The target was a DUF4375 domain-containing protein from Gammaproteobacteria, possibly a single domain of it. Its site was largely helical, with acidic residues set among hydrophobic and aromatic side chains.

Target sequence: MSIDIDSILDKGLSQEENLTDVEWPVFVLAYFESIADMEGWDHFFTYSMNWYSAMYDLLRRASDFNSLRILQDYKNHFSQLGVEFTAQAIDNYLTEASDDYFTNCPDWRDKFNDYSEQRWELVSEYYKSIGVELKT

Starting 86-residue minibinder: SQMEKELSKLEARLARAKDDGEAFFPKFLMAAVKSKYAKPTGQAEEVLREIAALKESLKHIKKYEGKEERIEKMLDRFAGIARRAL

Modelled complex:
Amino acid sequence: MSIDIDSILDKGLSQEENLTDVEWPVFVLAYFESIADMEGWDHFFTYSMNWYSAMYDLLRRASDFNSLRILQDYKNHFSQLGVEFTAQAIDNYLTEASDDYFTNCPDWRDKFNDYSEQRWELVSEYYKSIGVELKT
Amino acid sequence: SQMEKELSKLEARLARAKDDGEAFFPKFLMAAVKSKYAKPTGQAEEVLREIAALKESLKHIKKYEGKEERIEKMLDRFAGIARRAL
């Protein structure tokens, strides 16, 4: 079985219901990287939080501990602020956040992006281990 | 409608934008949503014009310097999705 990231992106952006269970986590991860690169992570977690578990579970299966640690750091950041890790709670907090908050925010995006090549290698190895070739 | 629900939050963000740099991202995401729901009744042609305008605007937005090719690739995907409605 062979799957292609570009085809998965096109399918997910137009007709996400046509994505298979095998393709769905790849779509979420590729979407996350594309959007987070533009504006940082806050958009994804306020608009697409319900997709997060699929991406997180894929990274766990691929043993991508570096990516998981950075995602955990992001969640813990909100926990330390007393903000529940839900789209609504994060959105409420960010709507009232000062410019100083945004200026001083850690750059999870840059750290996460530094691992992108390693991430896709680990994800490809995971899919290969279950009989799926992931084309980039 | 589902399109109206997805656009509602983005329209609010666009209304708060102070300049073209702040306006780009909500417009980019609105183009994605409109491309997804585009119909042959002129909606597809309208969103294709909006995508072309976004590509031109992108050349002048400092925070996206060095990222233009990747963002244009995503805009091209939105355009492809919209064209399937024609």

Binder helix 1 lay against target Tyr47, the phenylalanines of helix 2 gathered around Met38 in a target loop, and helix 4 covered target Leu13. All structures and binding outcomes were predictions, untested by experiment. Each mutant was compared with the reference, the best design up to that point.

## Positions 64 and 70

According to the structural model, tyrosine 64 to phenylalanine with arginine 70 to tyrosine decreased binding. The mutations removed a hydroxyl that bonded to target Glu39 and a charge that paired with target Asp37. The binder settled differently, with Phe64 against target Ser14 and Tyr70 hydrogen-bonded to target Glu16, and neither mutation was kept.

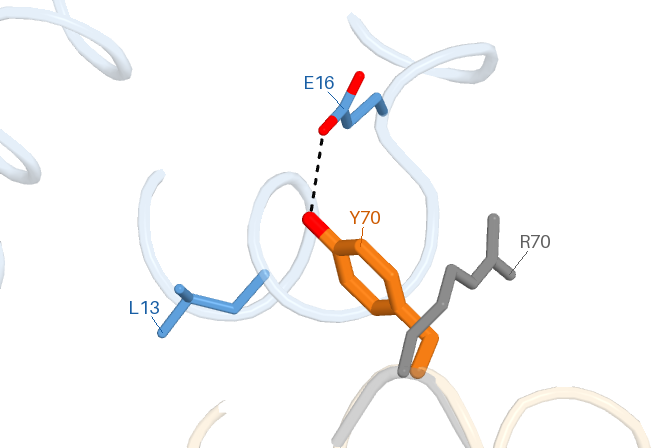
Arginine 70 (gray) to tyrosine (orange) near target Leu13 and Glu16 (blue), with the old binder superimposed on the new arrangement. The close-ups each come from a single predicted structure, whose polar contacts are dashed; the discussion ignores those that don't recur across predictions.

## Positions 9 and 10

Lysine 9 to arginine and leucine 10 to phenylalanine, when placed in the reference, shifted predicted binding unfavorably. Both positions still touched target Tyr47, but position 9 moved its hydrogen bond from the backbone of target Thr46 to that of Tyr47 and lost its salt bridge to target Asp91. Conserving the charge had not conserved the pairing.

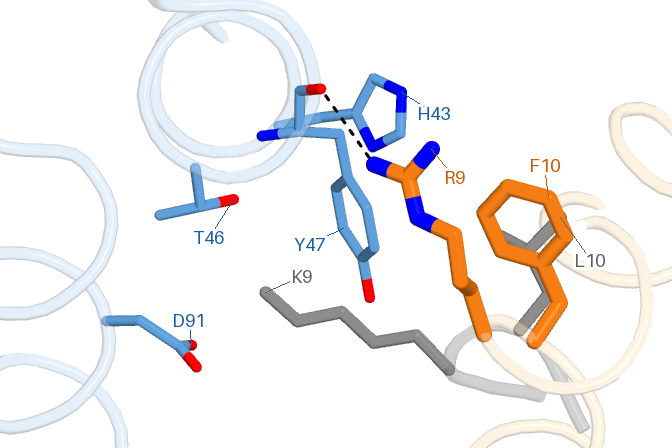
Lysine 9 to arginine and leucine 10 to phenylalanine, with target Thr46, Tyr47 and Asp91.

## Position 25

The phenylalanine 25 to serine mutant was predicted to be far less able to bind, and could not be placed reliably. The ring had rested against target Ile35, Met38, Glu39 and His43, a surface that a small polar side chain probably could not cover.

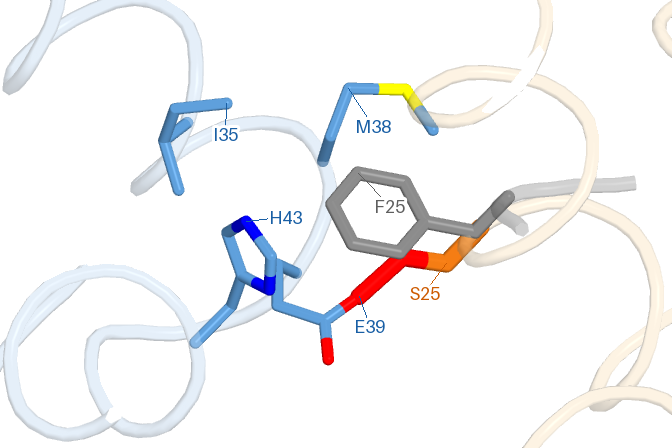
Phenylalanine 25 to serine, with target Ile35, Met38, Glu39 and His43.

## Positions 9, 73 and 77

Lysine 9 to tryptophan, lysine 73 to tyrosine and arginine 77 to threonine strongly disfavored computed binding, leaving no credible complex. The original residues had formed salt bridges with target Asp91, Asp6 and Asp10, so neutral replacements plausibly left the acidic site poorly matched.

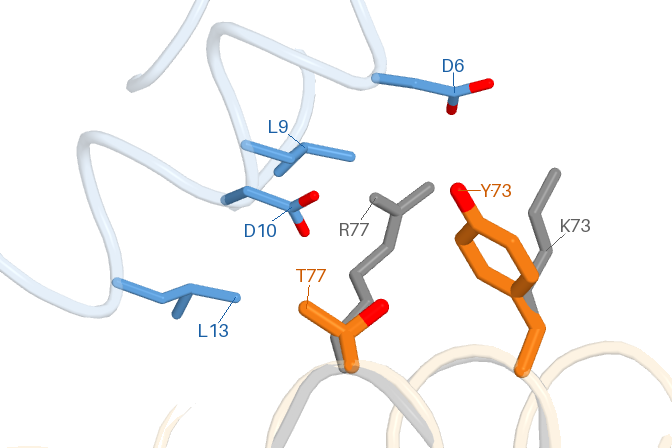
Arginine 77 to threonine and lysine 73 to tyrosine, overlaid on the reference complex near target Asp6 and Asp10.

## Position 70

In the model, arginine 70 to lysine left binding essentially unaffected. Lysine preserved the salt bridge to target Asp37, although binder Lys73 lost its own to target Asp6. The starting design remained the reference.

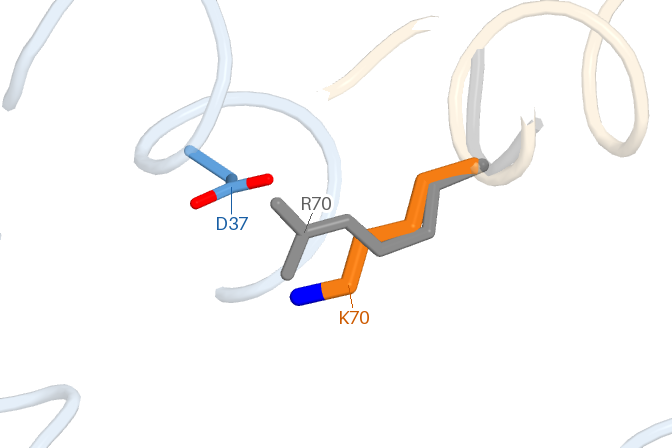
Arginine 70 to lysine, with target Asp37.

## Position 32

Introducing alanine 32 to glutamine shifted predicted binding favorably. Alanine had made no steady contact, whereas the longer, polar glutamine reached target Leu13 and hydrogen-bonded to its backbone. This apparently outweighed the loss of contacts from binder Leu29 to target His43 and from binder Lys73 to target Asp6. The mutant became the reference.

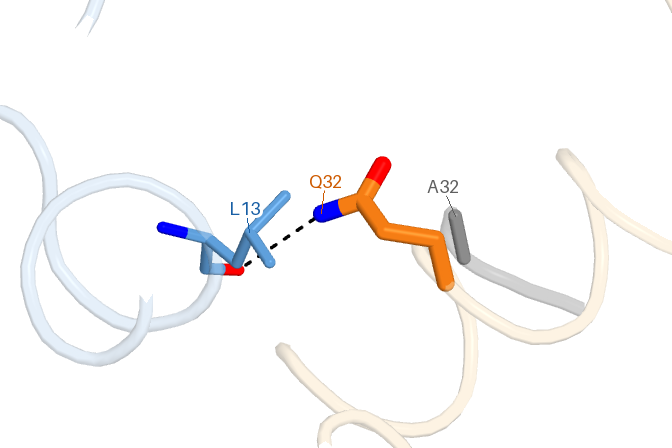
Alanine 32 to glutamine, with target Leu13.

## Positions 10 and 13

Leucine 10 to proline with arginine 13 to glutamate was predicted to leave the binder better able to bind. Leu10 had no steady contact in this reference, but Pro10 lay against target Tyr47, and position 13 exchanged a salt bridge with target Glu39 for packing and a hydrogen bond with the same tyrosine. Binder Leu29 also reached that ring, while binder Lys9 paired with target Asp91 and binder Gln32 moved its hydrogen bond to target Tyr31. Fuller enclosure of the ring may explain the gain, and both mutations were carried forward.

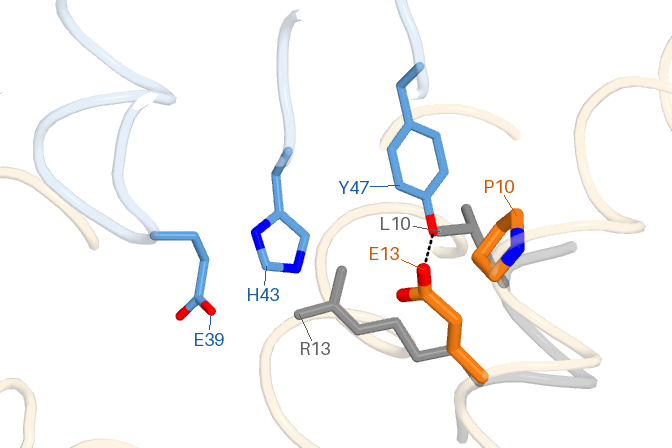
Arginine 13 to glutamate and leucine 10 to proline, with target Glu39, His43 and Tyr47.

## Positions 67 and 81

Lysine 67 to phenylalanine and isoleucine 81 to proline strongly disfavored modelled binding. Phe67 touched target Asp37 without the former hydrogen bond to its backbone, and Pro81 kept contact with target Ser14 but not Leu13. Binder Gln32 also lost hold of target Leu13 and Tyr31. Proline, which lacks a backbone amide hydrogen, may have disturbed helix 4.

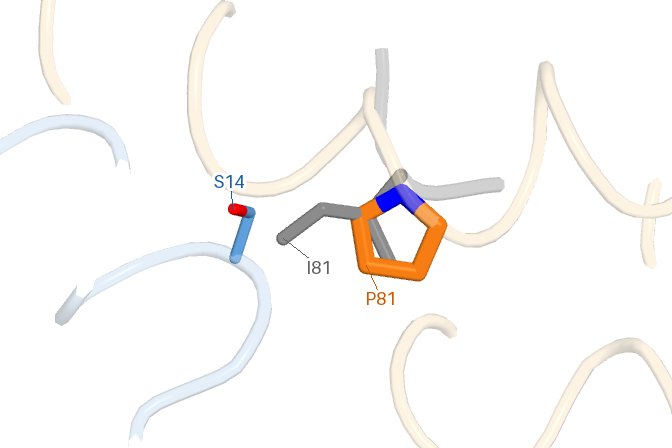
Isoleucine 81 to proline near target Ser14, with the old binder superimposed on the new arrangement.

## Positions 28 and 67

According to the model, phenylalanine 28 to glutamate with lysine 67 to histidine greatly decreased binding, and no dependable arrangement emerged. Phe28 had lain against target Met38, where burying a carboxylate would probably be costly, and histidine may have been too short to retain the bond to the backbone of target Asp37.

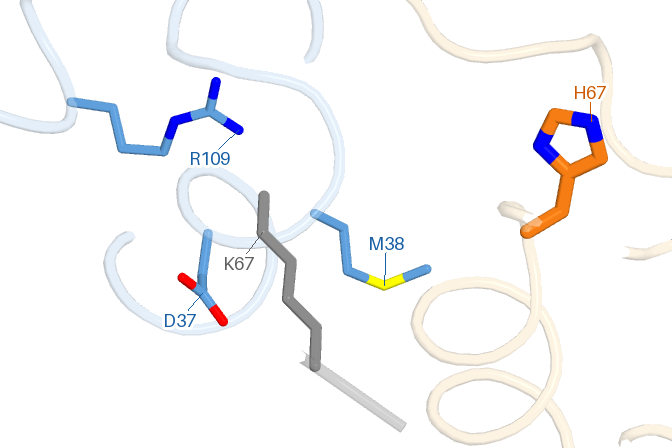
Lysine 67 to histidine, overlaid on the reference complex near target Asp37, Met38 and Arg109.

## Positions 24, 28 and 77

Placed in the reference, phenylalanine 24 to tryptophan, phenylalanine 28 to leucine and arginine 77 to proline shifted predicted binding sharply for the worse, leaving the binder's position uncertain. Both rings had contacted target Met38, and Arg77 had engaged target Asp6, Leu9, Asp10 and Leu13. Altered packing, lost charge and helix strain were all possible causes.

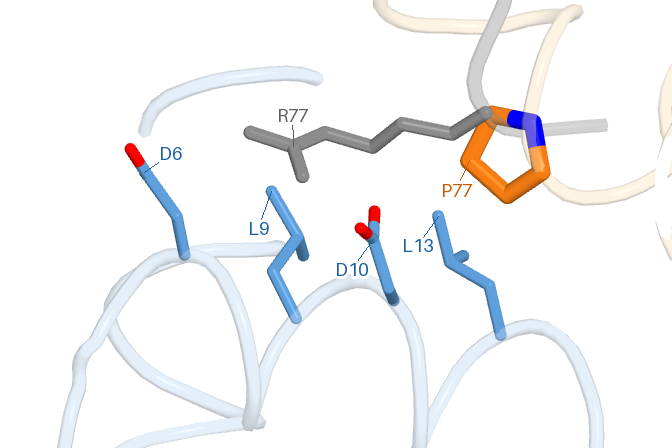
Arginine 77 to proline, with target Asp6, Leu9, Asp10 and Leu13.

## Position 57

The serine 57 to alanine mutant was expected to bind about as well as the reference. Neither side chain at this helix 3 position made steady contact with the target, and the mutation was not retained.

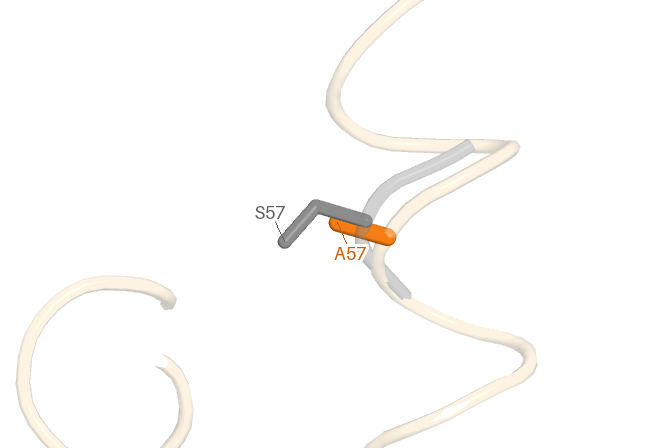
Serine 57 to alanine, with no target residue near enough to show.

## Positions 10, 13 and 70

Proline 10 to isoleucine, glutamate 13 to arginine and arginine 70 to alanine disfavored computed binding. Arg13 regained its salt bridge to target Glu39, but Ile10 only grazed target Tyr47, and binder residues 13 and 29 left that ring. Ala70 also gave up the salt bridge to target Asp37, so either region could have been responsible.

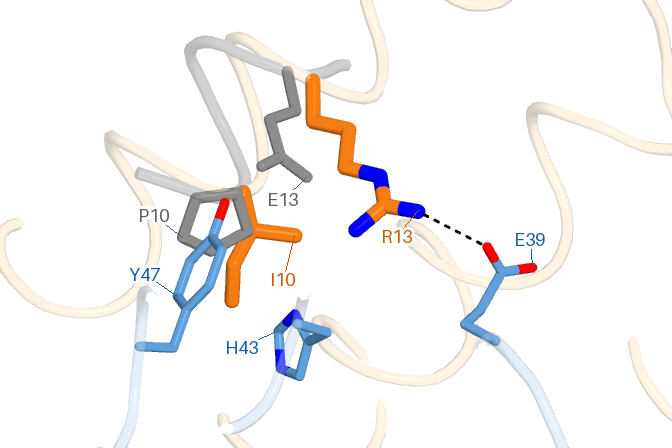
Glutamate 13 to arginine and proline 10 to isoleucine, with target Glu39, His43 and Tyr47.

## Positions 10, 24 and 70

The model indicated that proline 10 to glutamine, phenylalanine 24 to glutamate and arginine 70 to tyrosine greatly decreased binding, with no trustworthy complex. The original residues had engaged target Tyr47, Met38 and Asp37, respectively. A more negative binder surface probably suited the acidic loop poorly.

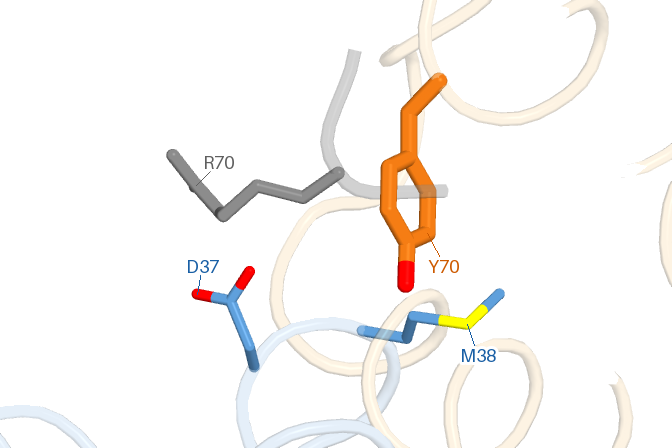
Arginine 70 to tyrosine, overlaid on the reference complex near target Asp37 and Met38.

## Positions 25, 68 and 70

Together, phenylalanine 25 to tyrosine, glutamate 68 to glutamine and arginine 70 to lysine shifted predicted binding favorably. Tyr25 kept the same partners, and position 68 still had no steady contact. Lys70 retained the salt bridge to target Asp37 while touching target Ser34 and bonding to the backbone of target Glu33. Packing grew around target His43, Ile35 and Leu13, although some polar contacts with target Asp6 and Glu16 disappeared. Lys70 alone had been neutral in the starting design, so no single mutation could be credited. All three entered the reference.

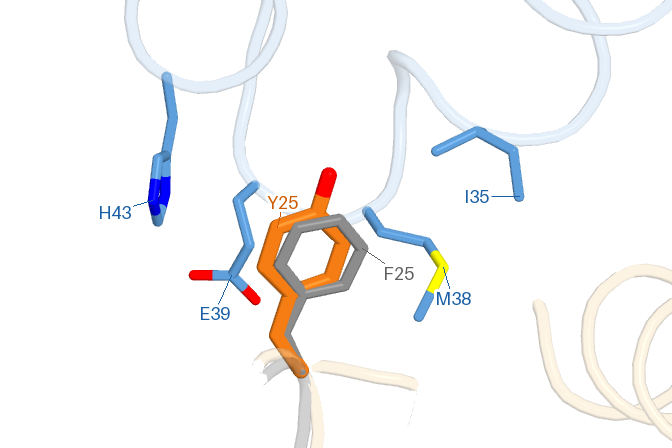
Phenylalanine 25 to tyrosine, with target Ile35, Met38, Glu39 and His43.

## Position 70 revisited

Lysine 70 to serine was predicted to leave the binder far less able to bind. Serine scarcely reached target Asp37 and lost target Glu33 and Ser34, while binder Glu13 and Phe28 parted from target His43 and Ile35, respectively. This isolated mutation suggested that the position needed reach and positive charge.

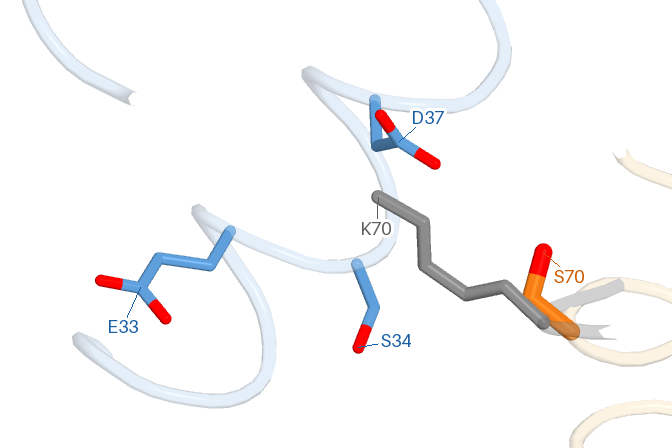
Lysine 70 to serine, with target Glu33, Ser34 and Asp37.

## Positions 74, 77 and 81

Within helix 4, methionine 74 to valine, arginine 77 to serine and isoleucine 81 to valine strongly disfavored modelled binding. Met74 had spanned target Leu13, Tyr31, Ser34 and Ile35, whereas valine reached only the last. Ser77 lost the salt bridge to target Asp6, and Val81 lost target Leu13. The shorter side chains probably left this face poorly covered.

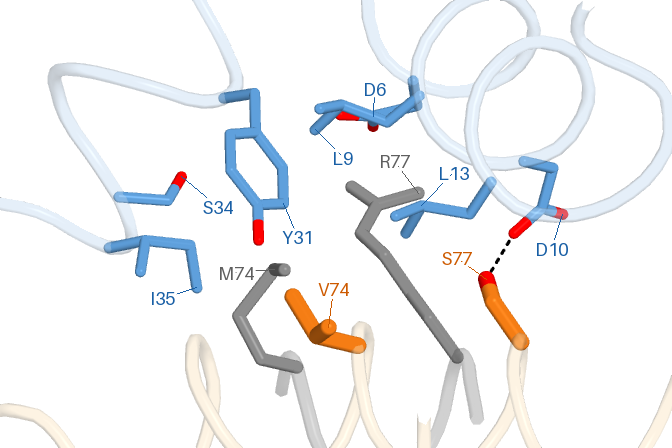
Methionine 74 to valine and arginine 77 to serine, with target Asp6, Leu13, Tyr31 and Ile35.

## Positions 32, 63 and 77

According to the model, glutamine 32 to threonine, lysine 63 to glutamine and arginine 77 to tyrosine decreased binding severely. The original residues had supplied a hydrogen bond to target Tyr31 and salt bridges to target Glu39 and Asp6. Their loss was a plausible cause, but the mutant gave no reliable structure to inspect.

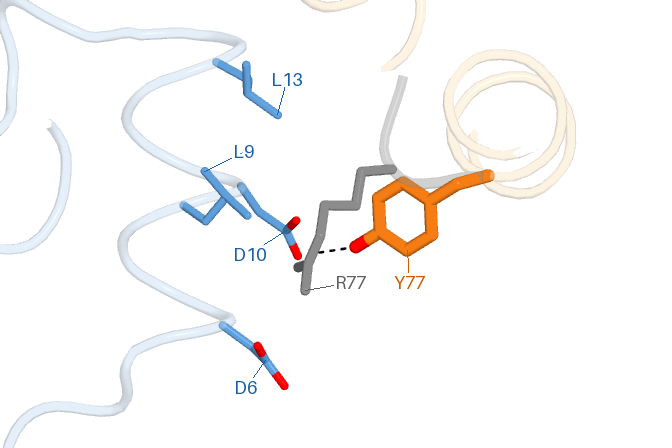
Arginine 77 to tyrosine, with target Asp6, Leu9, Asp10 and Leu13.

## Positions 25, 36 and 77

Tyrosine 25 to tryptophan, lysine 36 to tyrosine and arginine 77 to tyrosine shifted predicted binding very unfavorably, leaving the complex ill-defined. Lys36 had only brushed target Leu13 and Ser14. Tryptophan may have crowded the surface around target Met38, and Tyr77 could not replace the salt bridge to target Asp6.

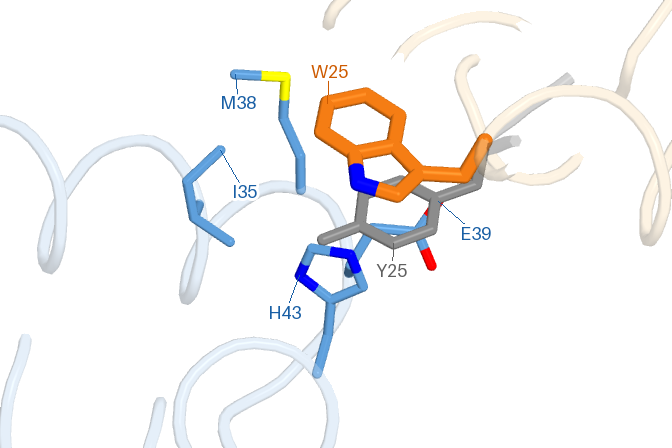
Tyrosine 25 to tryptophan, with target Ile35, Met38, Glu39 and His43.

## The resulting interface

The best design combined Pro10, Glu13, Tyr25, Gln32, Gln68 and Lys70. Its interface was modelled with confidence, and it was predicted to bind far better than the start.

Final sequence: SQMEKELSKPEAELARAKDDGEAFYPKFLMAQVKSKYAKPTGQAEEVLREIAALKESLKHIKKYEGKQEKIEKMLDRFAGIARRAL

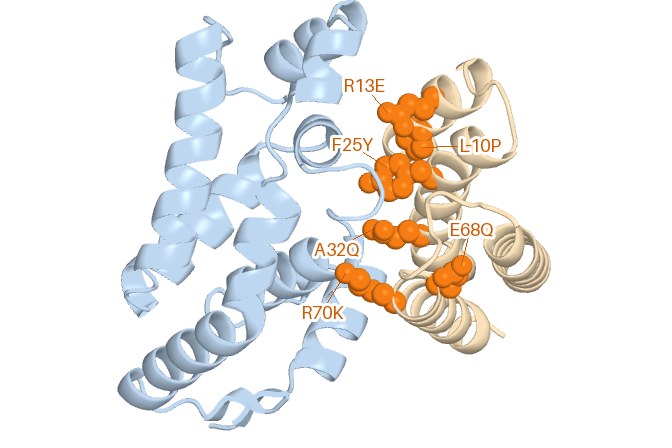
The final complex, with the target pale blue, the binder pale orange and side chains that differ from the start as orange spheres.

The predictions favored aromatic rings at binder positions 24, 25, 28 and 64 around target Met38, with phenylalanine or tyrosine at 25. Around this core they favored long, positive side chains at binder positions 9, 63, 70 and 77, facing target Asp91, Glu39, Asp37 and Asp6, respectively. Pro10 and Glu13 together suited target Tyr47, Gln32 reached target Leu13 and Tyr31, and the hydrophobic Met74, Phe78 and Ile81 covered target Leu13.

The clearest thing to avoid was serine at binder position 25 or 70, each tested alone. Less directly, the combined mutants argued against acidic residues in the aromatic core, proline or shorter side chains on the contact face of helix 4, and the removal of binder Arg77.